Client: A polar asparagine sits among mostly small or greasy neighbours on a helix of my target, bacterial fluoroacetyl-CoA thioesterase. I have a nanobody design against that helix and the strand beside it.

The target sequence is: MAGLLNVGIKGESSVVVNDKNTAIAYGSGTVNVFATPAMAALMENAAISTSGPQLEAGFTTVGTQINIKHLAATPIGMKVTATAELMEIDGKRLLFKVEARDEVDLIGTGMHERYVVQSDIFIKRATDKLARK

The starting binder is: QVQLVESGGGVVQPGRSLRLSCAASGFTFSIKTMGWYRQAPGKQRELVASIVIRYGFINYADSVKGRFTISRDNSKNTMYLQMNSLKPEDTAVYYCATSDRYYLNLKPELHWGQGTQVTVSS

Modelled complex:
């Protein structure tokens, strides 16, 4: 299940703001700056990159909470870097502190929760819902 | 069919730079992640840098952060690895790889190039 997960491990992920990840592109706003949902996705990717290498084969994490503030706008052409630090482990529950910075400012901060799951079992449980509709 | 051709390897002194290129063809569908791996003599192949194509997410191994930069040219299906401040520890065969999955850390089946040797020695 969980291999060498330790509180305090950190990871990061980055992206360049472009015409595909703006608020306009996501439909989440009407201005041509980095979208809040794009920032959230980058933060999740940072958390996945932090924890994933430490898990046994067949296991992954799934997101269960994202509680963040988007503090500043970032224009097209700038790099955004998100970091994730593992703050708590409680059984299969992982709690990350997440931040995002562009080339000038801290642009986002918050907490992100993920659960360790067995990939095949999780997918099957989700797809079994098709038989209940 | 997917074809990956690496270039740009060579022998350099410590502190110098190299730029690797990976030309990809035949992947007009379902390539979701591209990356660079390296294998030093006697060691297992390790991920160096990756990019998630759809979202542009970039990840680096701790040992290369701040020194290496992955990028791609959307118009040419070419991925690059700019390697600055090279150290003897960077000596390895470097491989370009692609995946039809978003997360290389789940150890997906990868399509590999043939590799290009990078040697850093004084």
């Amino acid at each position: 299940m969980a291999g060498l997960l330790n509180v305090g491990i950190k990871g990061e992920s980055s992206v360049v703001v472009n015409d595909k990840n703006t608020a306009i592109a996501y439909g989440s706003g009407t201005v041509n700056v980095f979208a809040t949902p794009a920032m959230a996705a980058l933060m999740e990717n940072a958390a996945i990159s932090t924890s994933g290498p430490q898990l046994e084969a067949g296991f992954t994490t799934v997101g269960t909470q994202i509680n963040i503030k988007h503090l500043a706008a970032t224009p097209i052409g700038m790099k955004v870097t998100a970091t994730a630090e593992l703050m708590e482990i409680d059984g299969k529950r992982l709690l990350f502190k997440v931040e995002a910075r562009d080339e000038v400012d801290l642009i986002g901060t918050g907490m992100h929760e993920r659960y360790v799951v067995q990939s095949d079992i999780f997918i099957k449980r989700a797809t079994d819902k098709l038989a209940r509709k | 069919q997917v074809q990956l051709v690496e270039s740009g390897g060579g022998v350099v002194q410590p502190g110098r730079s190299l730029r690797l290129s990976c030309a990809a063809s035949g992947f007009t569908f379902s390539i979701k992640t591209m990356g660079w791996y390296r294998q030093a003599p006697g060691k297992q192949r390790e991920l160096v840098a990756s990019i998630v194509i759809r979202y542009g997410f970039i990840n680096y191994a701790d040992s290369v952060k701040g020194r290496f930069t992955i990028s791609r040219d959307n118009s040419k299906n070419t991925m690059y690895l700019q390697m600055n401040s090279l150290k003897p520890e960077d000596t390895a065969v470097y491989y370009c790889a692609t995946s039809d999955r978003y997360y290389l850390n789940l150890k997906p089946e990868l399509h590999w190039g043939q590799g290009t040797q990078v040697t850093v020695s004084s």

How do they meet?

Consultant: Every structure and outcome here is a computed prediction, plausible but unconfirmed by measurement. Numbering runs sequentially along each chain, without an antibody scheme.

In the binder's CDR2 loop, Phe57 rests against target Val15, Ala41, Leu42 and that asparagine, Asn45. Binder Ile58 hydrogen-bonds through its backbone to target Ser13 and Ser14, while binder Asn59 bonds to target Ser13, Asn45, Ser49 and the Glu12 backbone. The binder's framework Lys65 leans on target Glu12. From CDR3, Tyr103 meets target Ile48, and Asn105 meets target Gly52 and Pro53.

Client: What does Tyr55→Phe in the binder do?

Consultant: It ranks higher and becomes the parent, the design that later mutants build on and are compared with. Tyr55, in CDR2, only grazes target Val15, and phenylalanine grazes both Val15 and Tyr26. Dropping the hydroxyl may suit these largely nonpolar neighbours. However, binder Ile58 loses its bond to target Ser13, and binder Asn59 its bond to target Asn45, so the contacts explain the gain poorly.

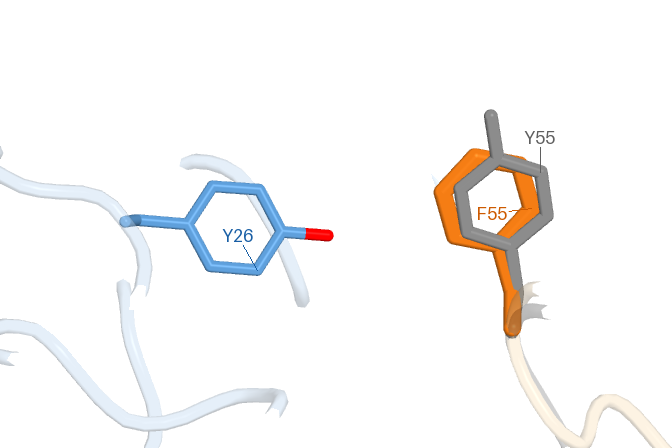
Binder Tyr55→Phe near target Tyr26, with the old side chain gray, the new one orange and target residues blue. Only one of the repeated predictions is pictured each time, with dashes for its possible hydrogen bonds; the text goes by what most predictions agree on, which may be fewer bonds.

Client: And Ile58→Tyr?

Consultant: The mutant ranks about level, so the parent stays. Tyrosine keeps the backbone pairing with target Ser14 and adds side-chain contact with Ser14 and Val15. Meanwhile binder Lys65 leaves target Glu12, and binder Asn105 leaves target Pro53. The gains and losses may cancel.

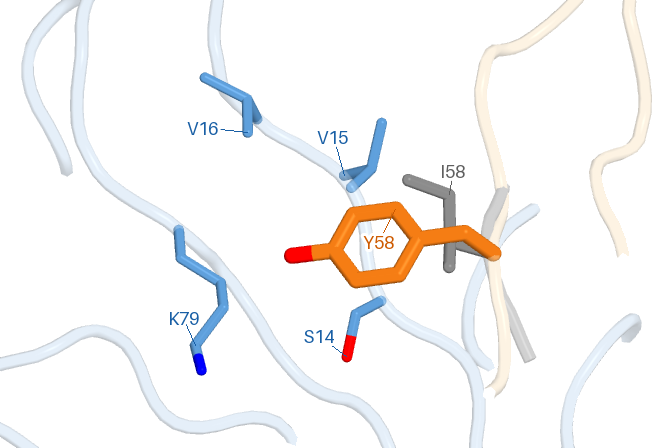
Binder Ile58→Tyr with target Ser14, Val15, Val16 and Lys79.

Client: How about Asn59→Tyr?

Consultant: That ranks far lower. The parent's asparagine nestles against target Ser13 and hydrogen-bonds to it and to the Glu12 backbone. With tyrosine, the binder has no reliable placement. The long ring is probably too bulky for the space between strand and helix.

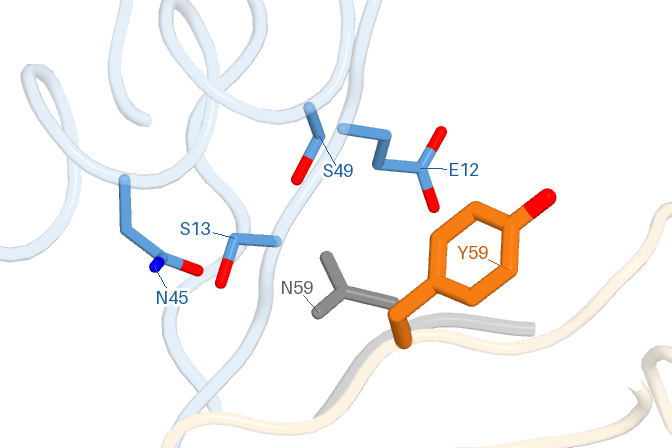
Binder Asn59→Tyr with target Glu12, Ser13, Asn45 and Ser49.

Client: What happens with Phe57→Val?

Consultant: It ranks far below the parent. Phenylalanine spans target Val15 on the strand and Ala41, Leu42 and Asn45 on the helix, whereas the valine mutant finds no convincing fit. A short side chain presumably cannot cover that patch.

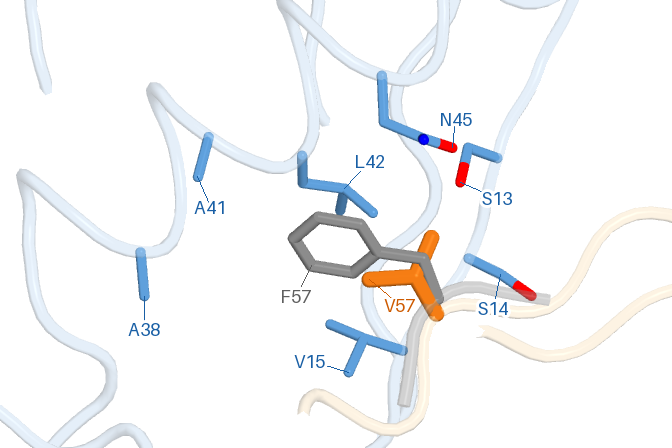
Binder Phe57→Val laid onto the parent's pose, with target residues including Val15, Ala41, Leu42 and Asn45.

Client: And Phe57→Leu?

Consultant: Leucine also ranks far lower. The ring's contacts with strand and helix give way to an uncertain pose. Leucine is greasy and longer than valine, which suggests that the patch needs a broad, flat shape as well as hydrophobicity.

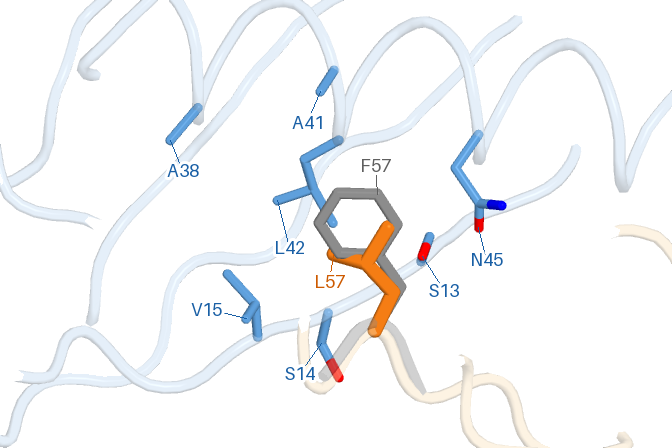
Binder Phe57→Leu laid onto the parent's pose, near target Val15, Ala41, Leu42 and Asn45.

Client: Where does Ile58→Pro land?

Consultant: Far lower in the ranking. Isoleucine pairs backbone to backbone with target Ser14, and the proline mutant cannot be placed with confidence. Proline lacks an amide hydrogen and restricts the chain's shape, either of which could disrupt pairing along a strand.

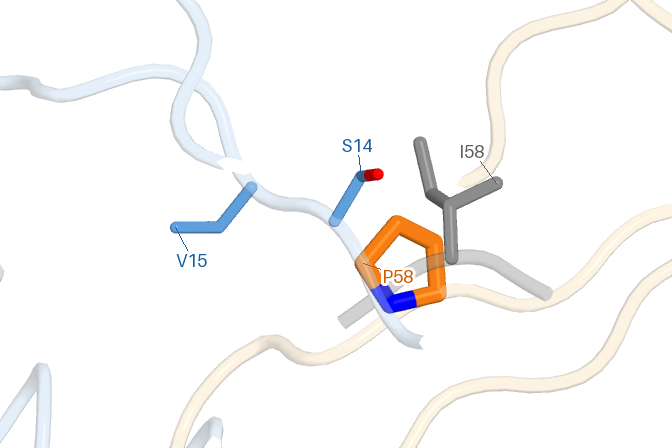
Binder Ile58→Pro beside target Ser14 and Val15.

Client: What about Asn59→His?

Consultant: This one ranks higher, and His59 joins Phe55 in the parent. Histidine keeps the hydrogen bond to the target's Glu12 backbone but gives up asparagine's contacts with Ser13. Elsewhere, binder Tyr103 gains target Pro53, while binder Lys65 loses target Glu12. A compact polar ring may fit where tyrosine does not, though the local contacts alone don't account for the improvement.

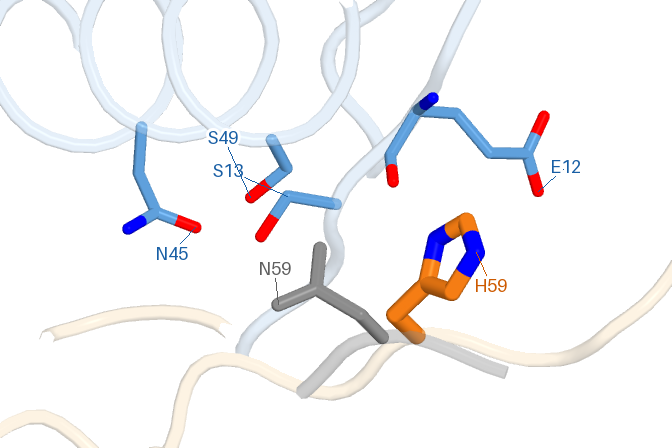
Binder Asn59→His with target Glu12, Ser13, Asn45 and Ser49.

Client: How does Gly56→Gln fare?

Consultant: It ranks lower. Glycine and glutamine at this CDR2 position both just brush target Ser14 and Val15, so the contacts offer no explanation. Glycine can adopt backbone angles that strain other residues, and the loop may rely on that freedom.

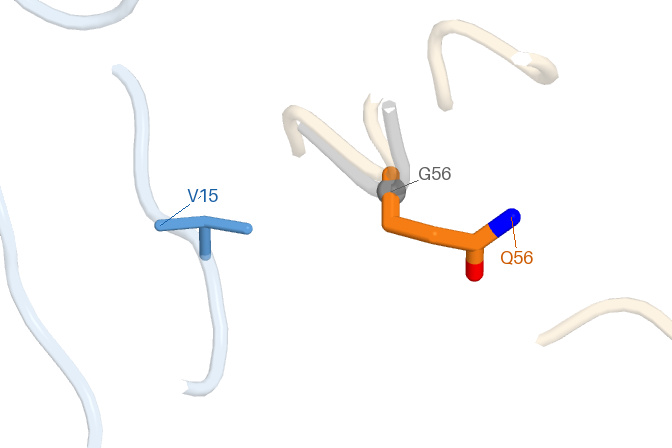
Binder Gly56→Gln near target Val15.

Client: And Phe57→Val, now that the parent carries His59?

Consultant: Once again it ranks far lower. The parent's ring still covers target Val15, Ala41, Leu42 and Asn45, and valine again leaves the pose unresolved. The neighbouring histidine apparently cannot make up for the missing ring.

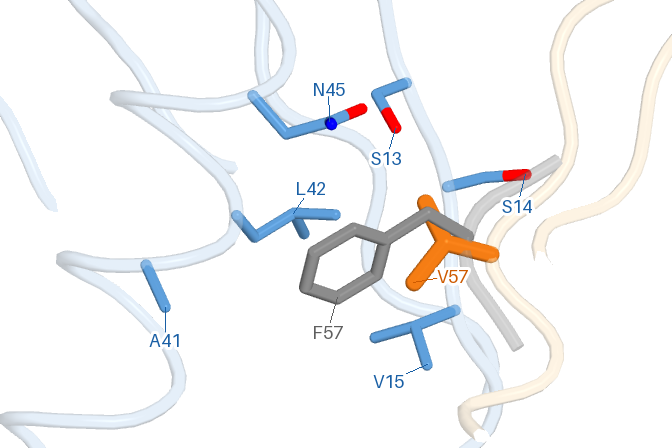
Binder Phe57→Val laid onto the His59 parent's pose, near target Val15, Ala41, Leu42 and Asn45.

Client: In CDR3, what does Tyr103→Trp do?

Consultant: The replacement ranks lower. Tyrosine lies along target Ile48, Ser49, Gly52 and Pro53, but tryptophan makes no lasting contact. The binder shifts, and its Tyr102 loses a backbone hydrogen bond to target Asn45, although its Lys65 regains target Glu12. The larger ring system may not fit this stretch of helix.

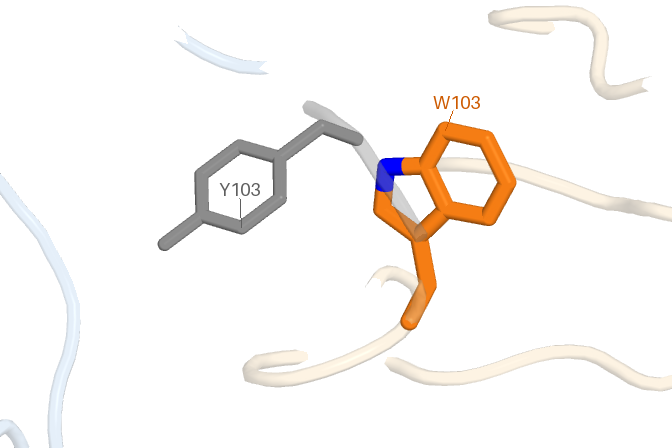
Binder Tyr103→Trp, with the parent laid onto the new pose and no target residue near enough to draw.

Client: What of Phe57→His?

Consultant: It ranks much lower. Where phenylalanine sits on the patch around target Val15 and Leu42, histidine yields no dependable pose. It is flat and aromatic but smaller and more polar, so a ring alone seems insufficient on this mostly greasy surface.

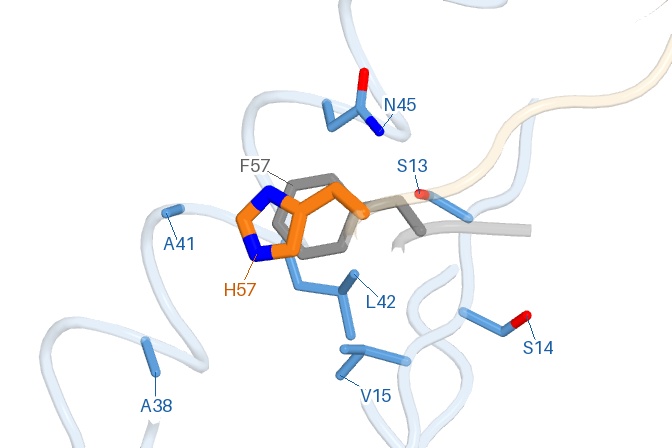
Binder Phe57→His with target residues including Val15, Ala41, Leu42 and Asn45.

Client: And Tyr103→Leu?

Consultant: Leucine ranks lower than the parent. It holds none of tyrosine's contacts with target Ile48, Ser49, Gly52 and Pro53. Binder Tyr102 again loses its bond to target Asn45, while binder Lys65 picks up target Glu12. Glycine leaves a shallow spot on a helix, which a flat ring may cover better than a forked chain.

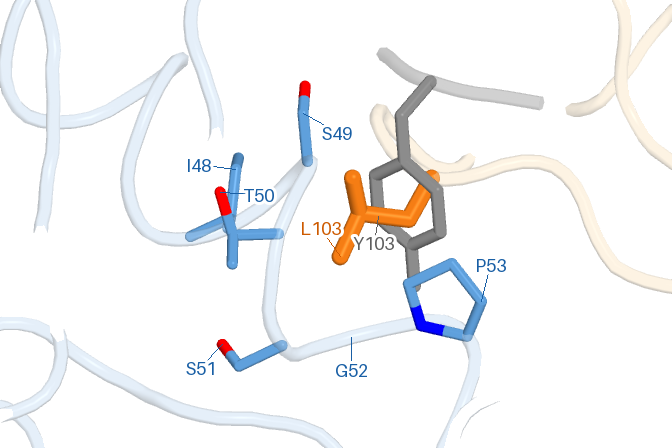
Binder Tyr103→Leu beside the target stretch from Ile48 to Pro53.

Client: How does Gly56→Val compare?

Consultant: It ranks far lower. Glycine only skims target Ser14 and Val15, yet with valine the whole placement becomes doubtful. Valine branches close to the backbone and tolerates unusual turns less well than glutamine, which could explain its larger penalty.

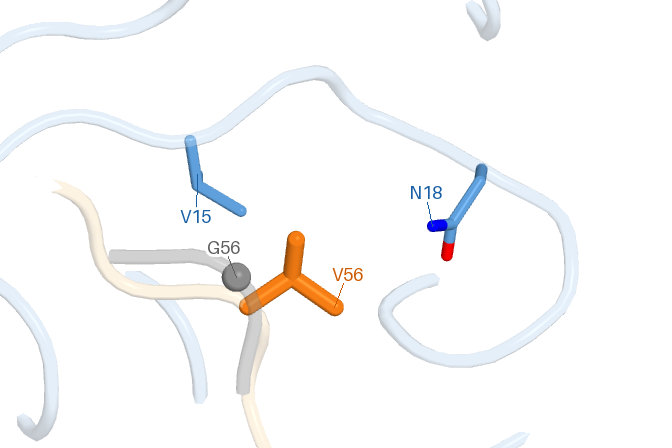
Binder Gly56→Val near target Val15 and Asn18.

Client: What comes of Ile58→Asp?

Consultant: That mutant ranks far lower too. The parent bonds to target Ser14 through the Ile58 backbone, and aspartate gives no trustworthy arrangement. It is a poor strand former and its charge is costly to shield from water, so it may undermine the pairing.

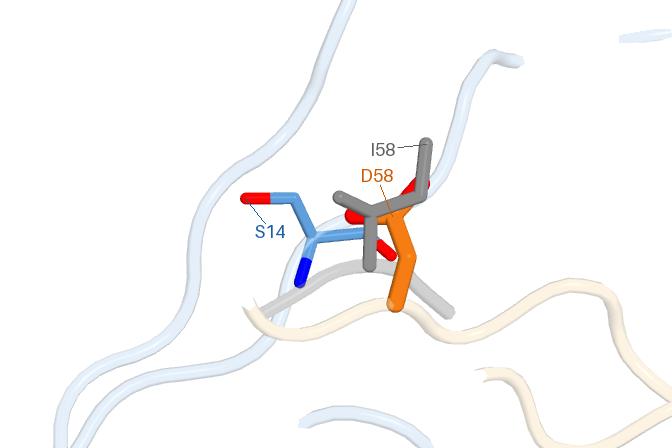
Binder Ile58→Asp beside target Ser14.

Client: And Tyr103→Ile?

Consultant: Isoleucine ranks far lower. Tyrosine's contacts between target Ile48 and Pro53 disappear, as does the bond from binder Tyr102 to target Asn45. Branching near the backbone may distort the loop, but the contacts don't show why it fares worse than leucine.

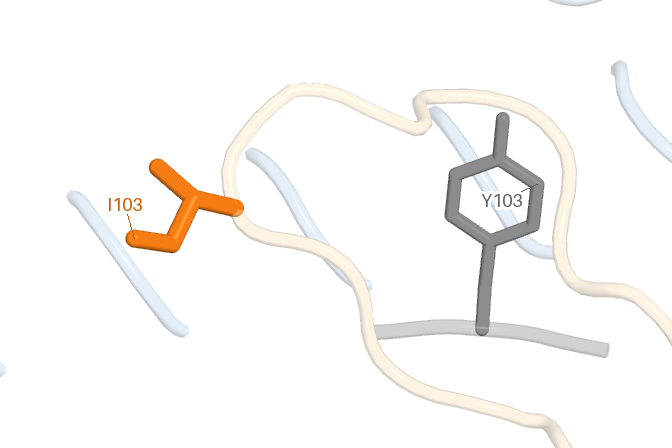
Binder Tyr103→Ile, with the parent laid onto the new pose and no target residue within drawing range.

Client: What does Ile58→Thr give?

Consultant: It ranks higher, so Thr58 is carried forward with Phe55 and His59. The backbone pairing with target Ser14 remains. Isoleucine's backbone also bonds to that serine's side chain, whereas threonine instead uses its own hydroxyl to reach the serine's backbone. Binder Lys65 returns to target Glu12 as well. Threonine probably suits this position because it keeps a branched, strand-friendly shape and adds an uncharged hydrogen-bonding group.

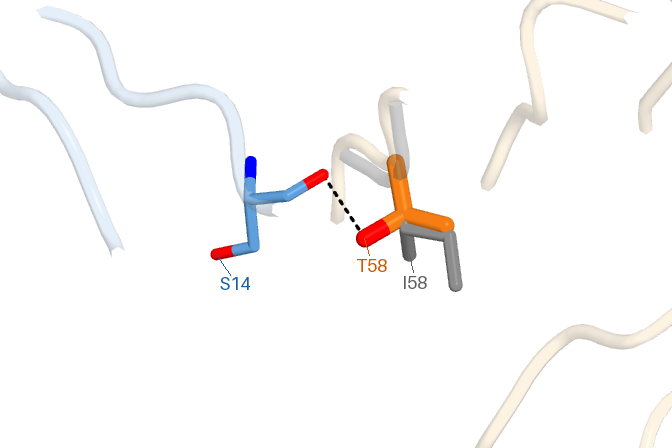
Binder Ile58→Thr beside target Ser14.

Client: How about Ser99→Gly?

Consultant: It ranks far below the new parent. Neither residue at this CDR3 position stays in touch with the target, and binder Tyr102 even gains contact with target Ile48, so the contacts leave the drop unexplained. Glycine might loosen the base of the loop.

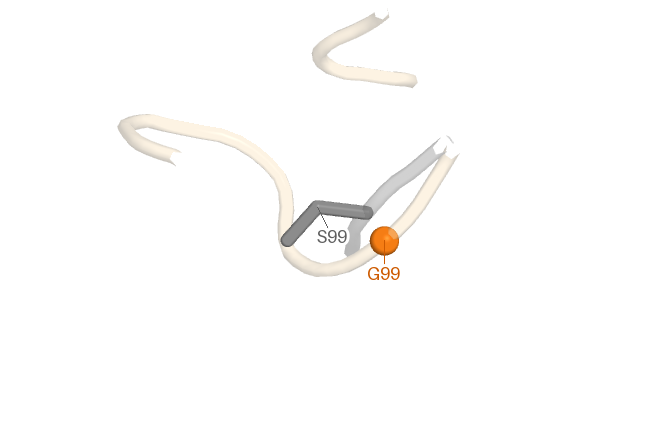
Binder Ser99→Gly, with no target residue close enough to draw.

Client: And Glu109→Lys?

Consultant: The charge reversal ranks far lower. Neither side chain has a lasting target contact, but the binder shifts. Its Tyr102 loses the bond to target Asn45, and its Tyr103 comes off target Pro53. The glutamate may help hold CDR3 in shape.

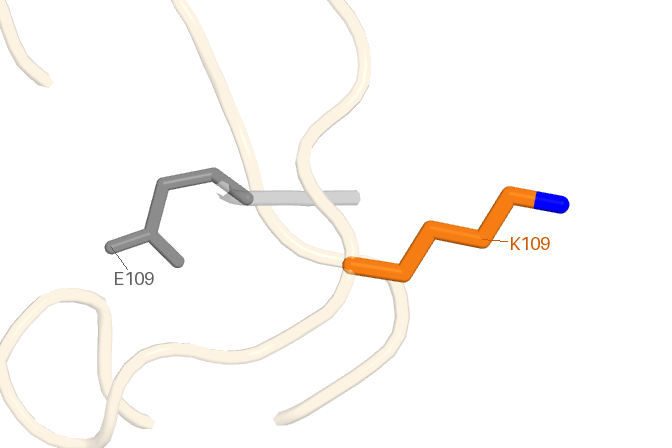
Binder Glu109→Lys, with the parent laid onto the new pose and no target residue near enough to show.

Client: Which design comes out best overall?

Consultant: The one carrying Tyr55→Phe + Ile58→Thr + Asn59→His. It ranks far higher than the start, though its predicted interface is only moderately confident.

Its sequence is: QVQLVESGGGVVQPGRSLRLSCAASGFTFSIKTMGWYRQAPGKQRELVASIVIRFGFTHYADSVKGRFTISRDNSKNTMYLQMNSLKPEDTAVYYCATSDRYYLNLKPELHWGQGTQVTVSS

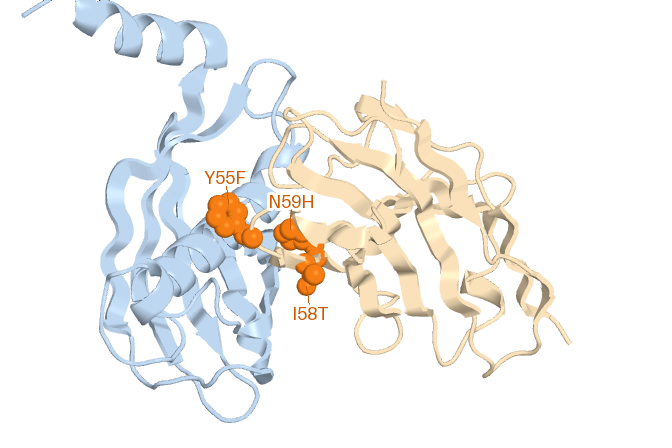
The whole final complex, with the target pale blue, the binder pale orange and the side chains that differ from the start as orange spheres.

Client: So what does this target want from a binder?

Consultant: The predictions favor a CDR2 that ties the target's strand to its helix. Binder position 57 wants phenylalanine over target Val15, Ala41, Leu42 and Asn45, with valine, leucine and histidine all falling far short. Binder position 58 needs backbone pairing with target Ser14, best served by threonine among the residues tried, and poorly by proline or aspartate. At 59, a compact polar side chain is preferred to tyrosine. In the final model, binder His59 hydrogen-bonds to target Ser13 and Asn45 and rests against Ser13 and Ser49. At the fringe, position 55 favors phenylalanine over tyrosine.

In CDR3, the predictions favor Tyr103 along target Ile48, Ser49, Gly52 and Pro53, over tryptophan, leucine or isoleucine. The modelled interface also draws on the binder's Tyr102 backbone bonding to target Asn45, its Leu106 touching target Pro53 and its Lys65 forming a salt bridge with target Glu12. Avoid glutamine or valine at binder position 56, glycine at 99 and lysine at 109, since residues with little or no target contact may still shape the loops that carry the interface.